# Reading a minibinder's interface with a 4,5-dioxygenase

Let's begin with an arginine. It sat on a loop of our target, a 4,5-dioxygenase from Pseudomonadota, and two different helices of our 93-residue starting minibinder reached toward it.

Here is the target: MSDRPSDSEGVDRPDAVPSATPGGIKSVGGTGASPATTGGGIEGWHAHLYYATPEERAVAAEIREAIAALFPAAMLGRWRDQPVGPHPMAMYQVPFTPELLPALLPWLALNRRGLTVLVHPETGRQRADHSAHALWLGAVLPLKLDSLPE

And here is the starting binder: MRITEEEFRAAFSPAEIAIIEAGNFDAANDELDKLDLPDEEFNAIDALLQRYPSARFYPSGGYLYFVYDRDGRREYERIPEGEVAAFAREFLQ

Backbone model:
């Protein structure tokens, strides 16, 4: 057996109970876009890894190191230890190109160790990207959409 | 230093201005994440962004340009890199 604990024991905070938002069974559909440059809608992707406690930040740091090693084409944003923009709690961002999505997204699903992760496309429609187009791993957090242009 | 919109626009190319006018939070952060700023400076940026959630920072020519709304007006502040913490201390009171 592995010498690591299983990831099934991640403890979500009570306020992270999934909301009534219907996004849990929908993903961003349609992949008619060529990467980066043409119509069809998706220019890139961001992941945001959220943490609340020092223990969660330590887990986020281990995930960050693993992303750096396994996905060097992904960019690692700075630690944002206080809420900024639409984000209601601490996080760091991971911008990446559409070509990386099939590898990175499953890895995050299996290796987030109980942390909440937002994955969203960049379509130019920022509020929709953080709501109707968003993919949530874990809880759905109450993003401050009013801080974003349409 | 408070500056005019014309002075702000002069610091950027027309293509950059088009991106700035879209107001994309993630794109602005992508550019900031390329800078090698001390933690103190980045924490000050985040304090300003927390106070003004619709605000953005844009780097150009050794400066950070802080664009924010106050009293129904768009304001532009040109801040030398390394001086954001001092600016934020006075600006946030």
């Amino acid at each position: 057996m592995s010498d690591r604990p299983s990831d099934s024991e991640g403890v979500d905070r009570p306020d992270a109970v999934p909301s009534a938002t219907p996004g849990g069974i929908k993903s961003v559909g349609g992949t008619g876009a060529s990467p980066a440059t043409t119509g069809g809608g998706i220019e890139g992707w961001h992941a945001h890894l959220y943490y609340a406690t020092p223990e969660e930040r330590a887990v986020a740091a281990e995930i960050r190191e693993a992303i750096a090693a396994l996905f060097p084409a992904a960019m690692l944003g700075r630690w944002r230890d206080q809420p900024v923009g639409p984000h209601p709690m601490a996080m760091y961002q991971v911008p990446f190109t559409p070509e990386l999505l099939p590898a990175l997204l499953p890895w995050l699903a299996l290796n987030r160790r109980g942390l909440t992760v937002l994955v969203h496309p960049e379509t130019g429609r920022q509020r929709a990207d953080h709501s109707a187009h968003a993919l949530w791993l874990g809880a759905v957090l109450p993003l401050k959409l009013d801080s974003l242009p349409e | 230093m408070r500056i005019t919109e014309e002075e702000f626009r002069a610091a950027f190319s027309p293509a950059e201005i088009a991106i700035i006018e879209a107001g994309n939070f993630d794109a602005a952060n992508d550019e900031l994440d390329k800078l090698d700023l001390p933690d103190e400076e980045f924490n000050a940026i985040d304090a300003l962004l927390q106070r003004y959630p619709s605000a953005r920072f844009y780097p150009s020519g050794g400066y950070l340009y802080f664009v924010y709304d106050r009293d129904g007006r768009r304001e532009y502040e040109r801040i030398p890199e390394g001086e954001v913490a001092a600016f934020a201390r006075e600006f946030l009171q």

Every structure and outcome you'll meet came from a computational prediction, and none was measured at the bench.

That arginine was the target's Arg80. The binder's third helix hydrogen-bonded to it through Asn29, and the fourth formed a salt bridge through Asp46. The third helix also brought Asp26 and Asp30 to a histidine-rich patch of the target. Each trial made a mutation in the best binder so far, which I'll call the current lead.

## 1. G23L

With G23L, the binder was predicted to grip the target far worse. Its Gly23, in the loop before the third helix, had only grazed the target's Gln126 and Pro149. With leucine there, no reliable pose emerged, so we had no new contacts to read. Glycine allows tight turns and takes up little room, and this loop may have needed either property. The starting design stayed.

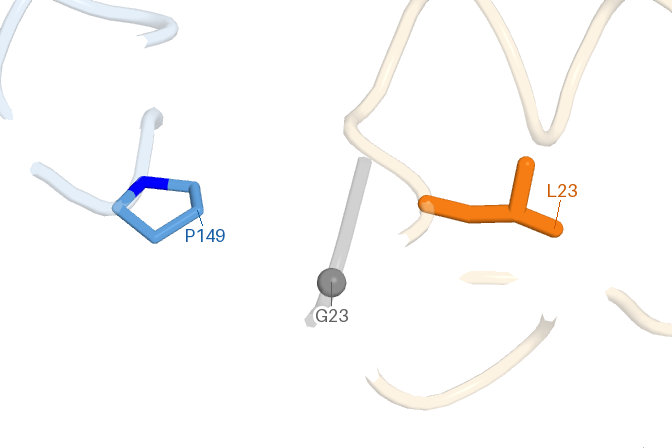
G23L laid onto the earlier design's pose near target Pro149, with the old side chain in gray, the new one in orange and target residues in blue. Here and below, any dashes link polar atoms that lie close in one sampled model; only those that persist from model to model count as bonds in the text.

## 2. N24H

The binder bearing N24H underperformed the current lead in the prediction. In the same loop, Asn24 had rested against the target's Gln126. Histidine kept that contact, added a hydrogen bond to it and reached the target's Gly124. So extra contacts were no guarantee. Farther off, binder Lys34 met target Met75, but binder Leu49 left target Val84. Perhaps the larger ring shifted the whole binder. Asparagine stayed.

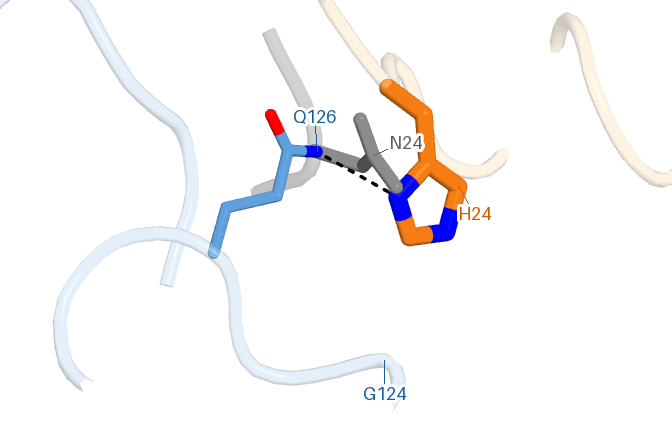
N24H beside target Gly124 and Gln126.

## 3. Q50S

Next came Q50S, which appeared in the model to enhance binding greatly. On the binder's fourth helix, Gln50 had made only glancing contact with the target's Gln82 and Pro83. Serine hydrogen-bonded to the Pro83 backbone. A short hydroxyl side chain has little flexibility to give up, which probably suited this close approach. Although binder Asp30 lost touch with target Pro95, this variant became the current lead.

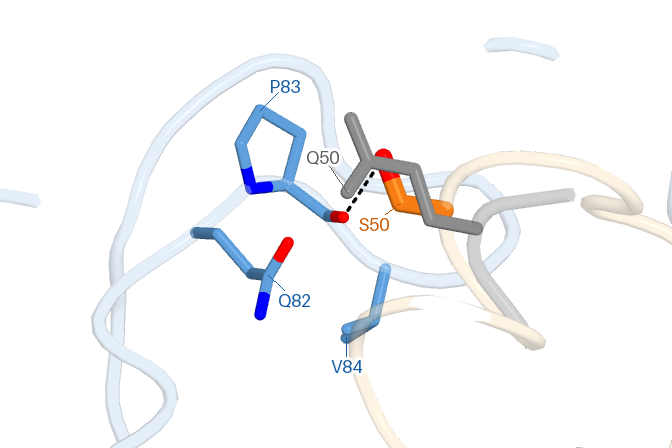
Q50S beside target Gln82, Pro83 and Val84.

## 4. F42Q

With F42Q, the binder was expected to bind about as tightly. Phe42, also on the fourth helix, had lain against the target's Arg78, and glutamine did likewise, while binder Asp33 gained a salt bridge to target Arg80. An aromatic ring can stack against arginine, but it seemed dispensable here. With no clear gain, the current lead kept phenylalanine.

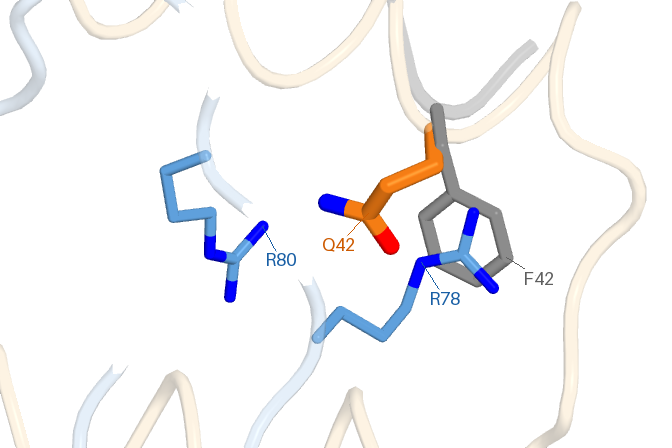
F42Q with target Arg78 and Arg80.

## 5. I19R

Checked in silico, I19R looked like an upgrade. Yet neither isoleucine nor arginine, on the binder's second helix, made lasting contact with the target. Elsewhere, binder Asp26 gained a hydrogen bond to target His87, and binder Asp30 returned to target Pro95. The effect may have been indirect, as the contacts didn't show how it arose. The current lead now carried Q50S+I19R.

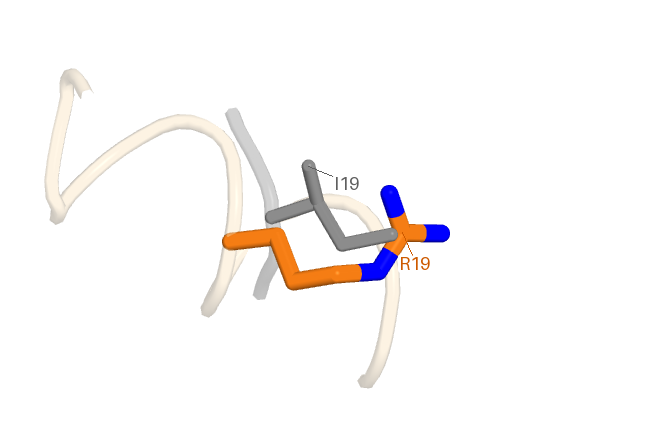
I19R, with no target residue close enough to be drawn.

## 6. F42L

The F42L variant roughly kept its predicted affinity. Leucine took over phenylalanine's contact with the target's Arg78, again suggesting that the ring was optional. Binder Asp26 traded hydrogen bonds with target His48 and His87 for one with His46, and binder Phe25 drew away from His87, all at no evident net cost. The current lead was unchanged.

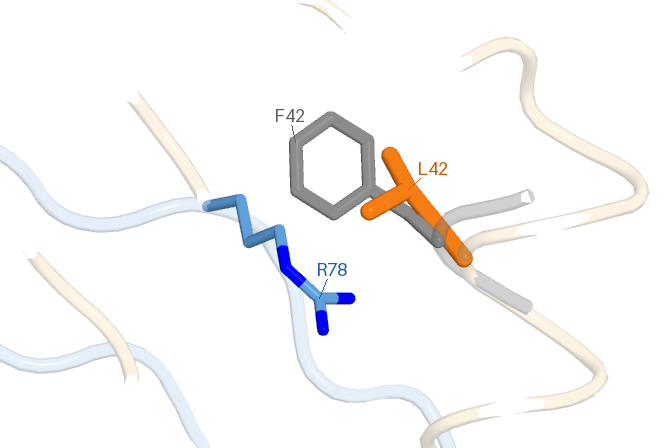
F42L against target Arg78.

## 7. N24I

With N24I, the modeled binder gripped the target far worse. By now, its Asn24 was hydrogen-bonding to the target's Glu122 and, through backbone, to Gln126. Isoleucine still leaned on Gln126 but made neither bond, though neighboring binder Gly23 picked up a backbone bond to Gln126. Binder Asp26 also lost its bonds to target His48 and His87. Taken with the histidine result, this suggested that the loop favored a small polar side chain. Asn24 stayed.

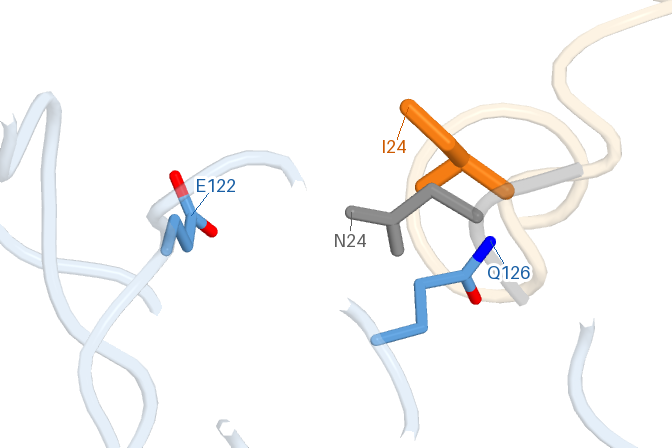
N24I with target Glu122 and Gln126.

## 8. F25L

The binder bearing F25L was predicted to underperform the current lead. On the third helix, Phe25 had spread across the target's Val84, Gly85, Pro86 and His87. Of those, leucine retained only Pro86, while reaching target Leu148 and making a backbone hydrogen bond to Gln126. The bond between binder Asn24 and target Glu122 also went. A broad, flat ring probably covered this loop better than a branched chain could, and phenylalanine remained.

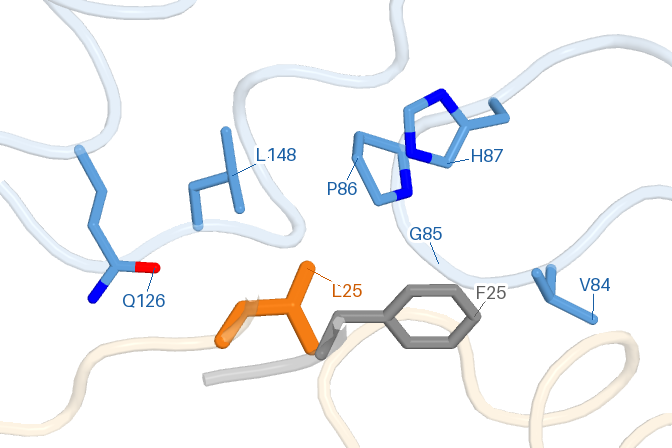
F25L among target Val84, Gly85, Pro86, His87, Gln126 and Leu148.

## 9. L49A

Modeling L49A suggested that it severely impaired binding. Leu49, on the binder's fourth helix, had nestled against the target's Val84 and formed a backbone-to-backbone hydrogen bond with Gly85. Alanine still touched Val84, but the bond disappeared, as did binder Asp46's contact with target Gln82. Alanine has the same backbone groups, so leucine's side chain had presumably helped position them. The mutation was dropped.

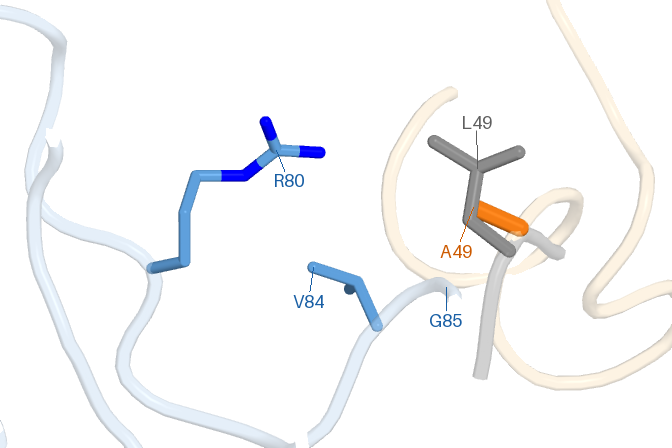
L49A near target Arg80, Val84 and Gly85.

## 10. D46E

With D46E, the binder was expected to bind far less tightly. Like aspartate, glutamate touched the target's Arg80, Gln82 and Val84 and formed the salt bridge to Arg80. But look along the helix: binder Leu49 lost its backbone bond to target Gly85. Binder Phe25 also left target His87. The extra methylene may have displaced the helix, at a cost that new bonds from binder Asp33 to target Arg80 and Gln93 did not repay. Asp46 stayed.

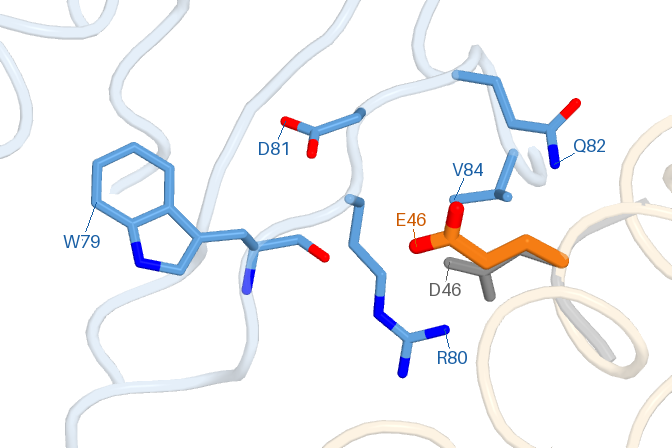
D46E with target Trp79, Arg80, Asp81, Gln82 and Val84.

## 11. L49F

In silico, L49F looked like a major downgrade. Phenylalanine kept leucine's contact with the target's Val84 but not the backbone bond to Gly85, and binder Asp26 let go of target His48 and His87. Since a smaller and a larger side chain had both lost the Gly85 bond, I would infer that the fit depended on shape as well as hydrophobicity. Leucine was retained.

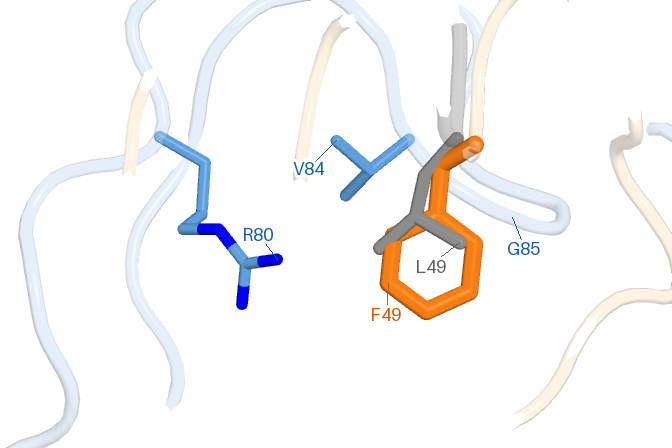
L49F near target Arg80, Val84 and Gly85.

## 12. D39S

The D39S variant lost a great deal of predicted affinity. Neither side chain, on the binder's fourth helix, held a persistent target contact, though binder Phe25 lost target His87 and binder Asp46 lost target Gln82. Aspartate might have offered a longer-range attraction to the target's Arg78, but the contacts left the size of the drop unexplained. Asp39 stayed.

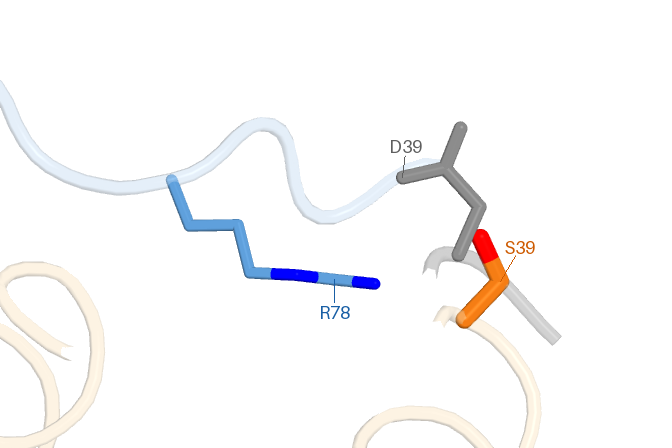
D39S with target Arg78.

## 13. L49E

With L49E, the binder's computed grip was far worse. Where leucine had met the target's Val84 and Gly85, glutamate yielded no trustworthy pose. Pressing a charge against valine would be costly, which fitted the idea that this position needed a nonpolar side chain of leucine's shape. The current lead stood.

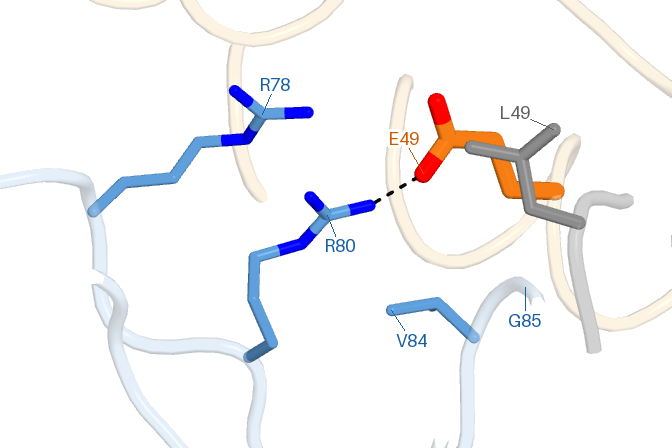
L49E with target Arg78, Arg80, Val84 and Gly85.

## 14. F42E

The binder bearing F42E fell far short of the current lead in the prediction. You might have expected a salt bridge to the target's Arg78, but glutamate merely lay against it, as phenylalanine had. Binder Asp26 lost its bonds to target His48, His87 and Gln93. Since glutamine and leucine were tolerated, charge was the likely problem, perhaps through repulsion from the binder's own Asp39 and Asp46. Phe42 remained.

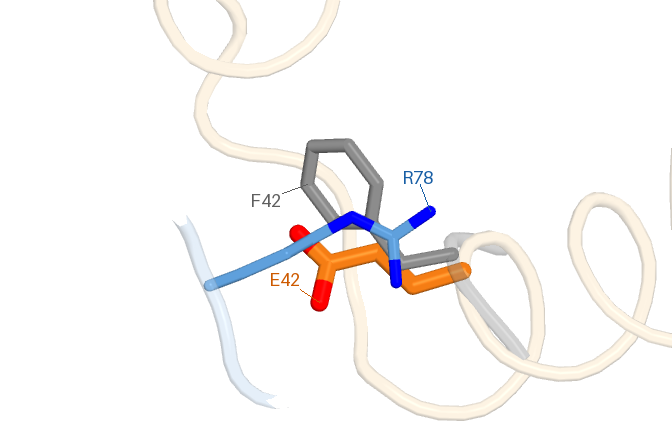
F42E against target Arg78.

## 15. N29L

In the model, N29L appeared to enhance binding greatly. The binder's Asn29 had hydrogen-bonded to the target's Arg80, whereas leucine settled against both Arg80 and Gln93. Meanwhile binder Asp33 gained a salt bridge to Arg80 and binder Asp26 pressed against target His48, though binder Arg56 lost a bond to the target's Ser147 backbone. Arginine has a hydrocarbon stem as well as a charged tip, and plausibly leucine covered the stem while aspartate paired with the tip. This mutation was carried forward.

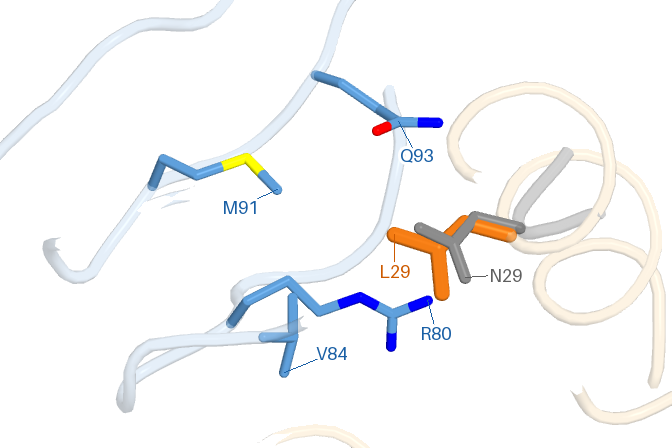
N29L among target Arg80, Val84, Met91 and Gln93.

## What this target wanted

The best design carried I19R+N29L+Q50S. It was predicted to bind far better than the start, with a confidently modeled interface.

Here is its sequence: MRITEEEFRAAFSPAEIARIEAGNFDAALDELDKLDLPDEEFNAIDALLSRYPSARFYPSGGYLYFVYDRDGRREYERIPEGEVAAFAREFLQ

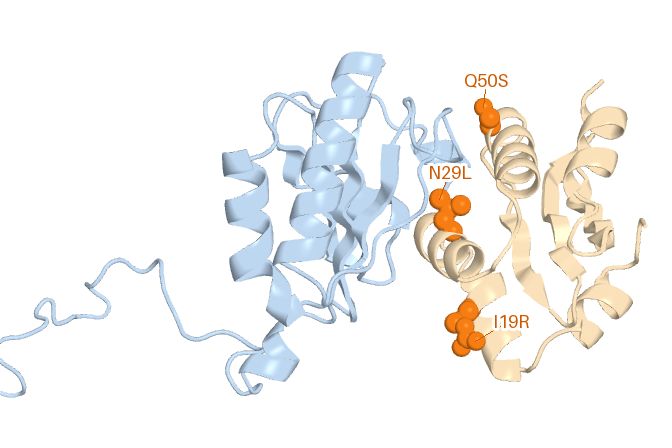
The whole final complex, with the target in pale blue, the binder in pale orange and the side chains that differ from the start as orange spheres.

Along the target loop from Arg78 to His87, the predictions favored a close fit. The binder did best with an aromatic ring at 25, leucine at 49 against Val84, and a short hydroxyl at 50 for the Pro83 backbone. Around the target's Arg80, they favored leucine at 29 and the shorter acid, aspartate, at 46, with binder Asp33 also forming a salt bridge.

At the target's histidine patch, binder Asp26 hydrogen-bonded to His48, His87, His120 and His130, and binder Asp30 to His46 and Gln93, although neither aspartate was ever mutated. Near the target's Gln126, the predictions favored glycine at binder position 23 and asparagine at 24. They also preferred arginine at 19, for unclear reasons, and aspartate at 39, which formed a salt bridge to target Arg78 in the final model.

Binder position 42 accepted each uncharged side chain tried. What the predictions argued against was an acid there, extra bulk at 23 or 24, a longer acid at 46, and a smaller, larger or charged replacement for Leu49.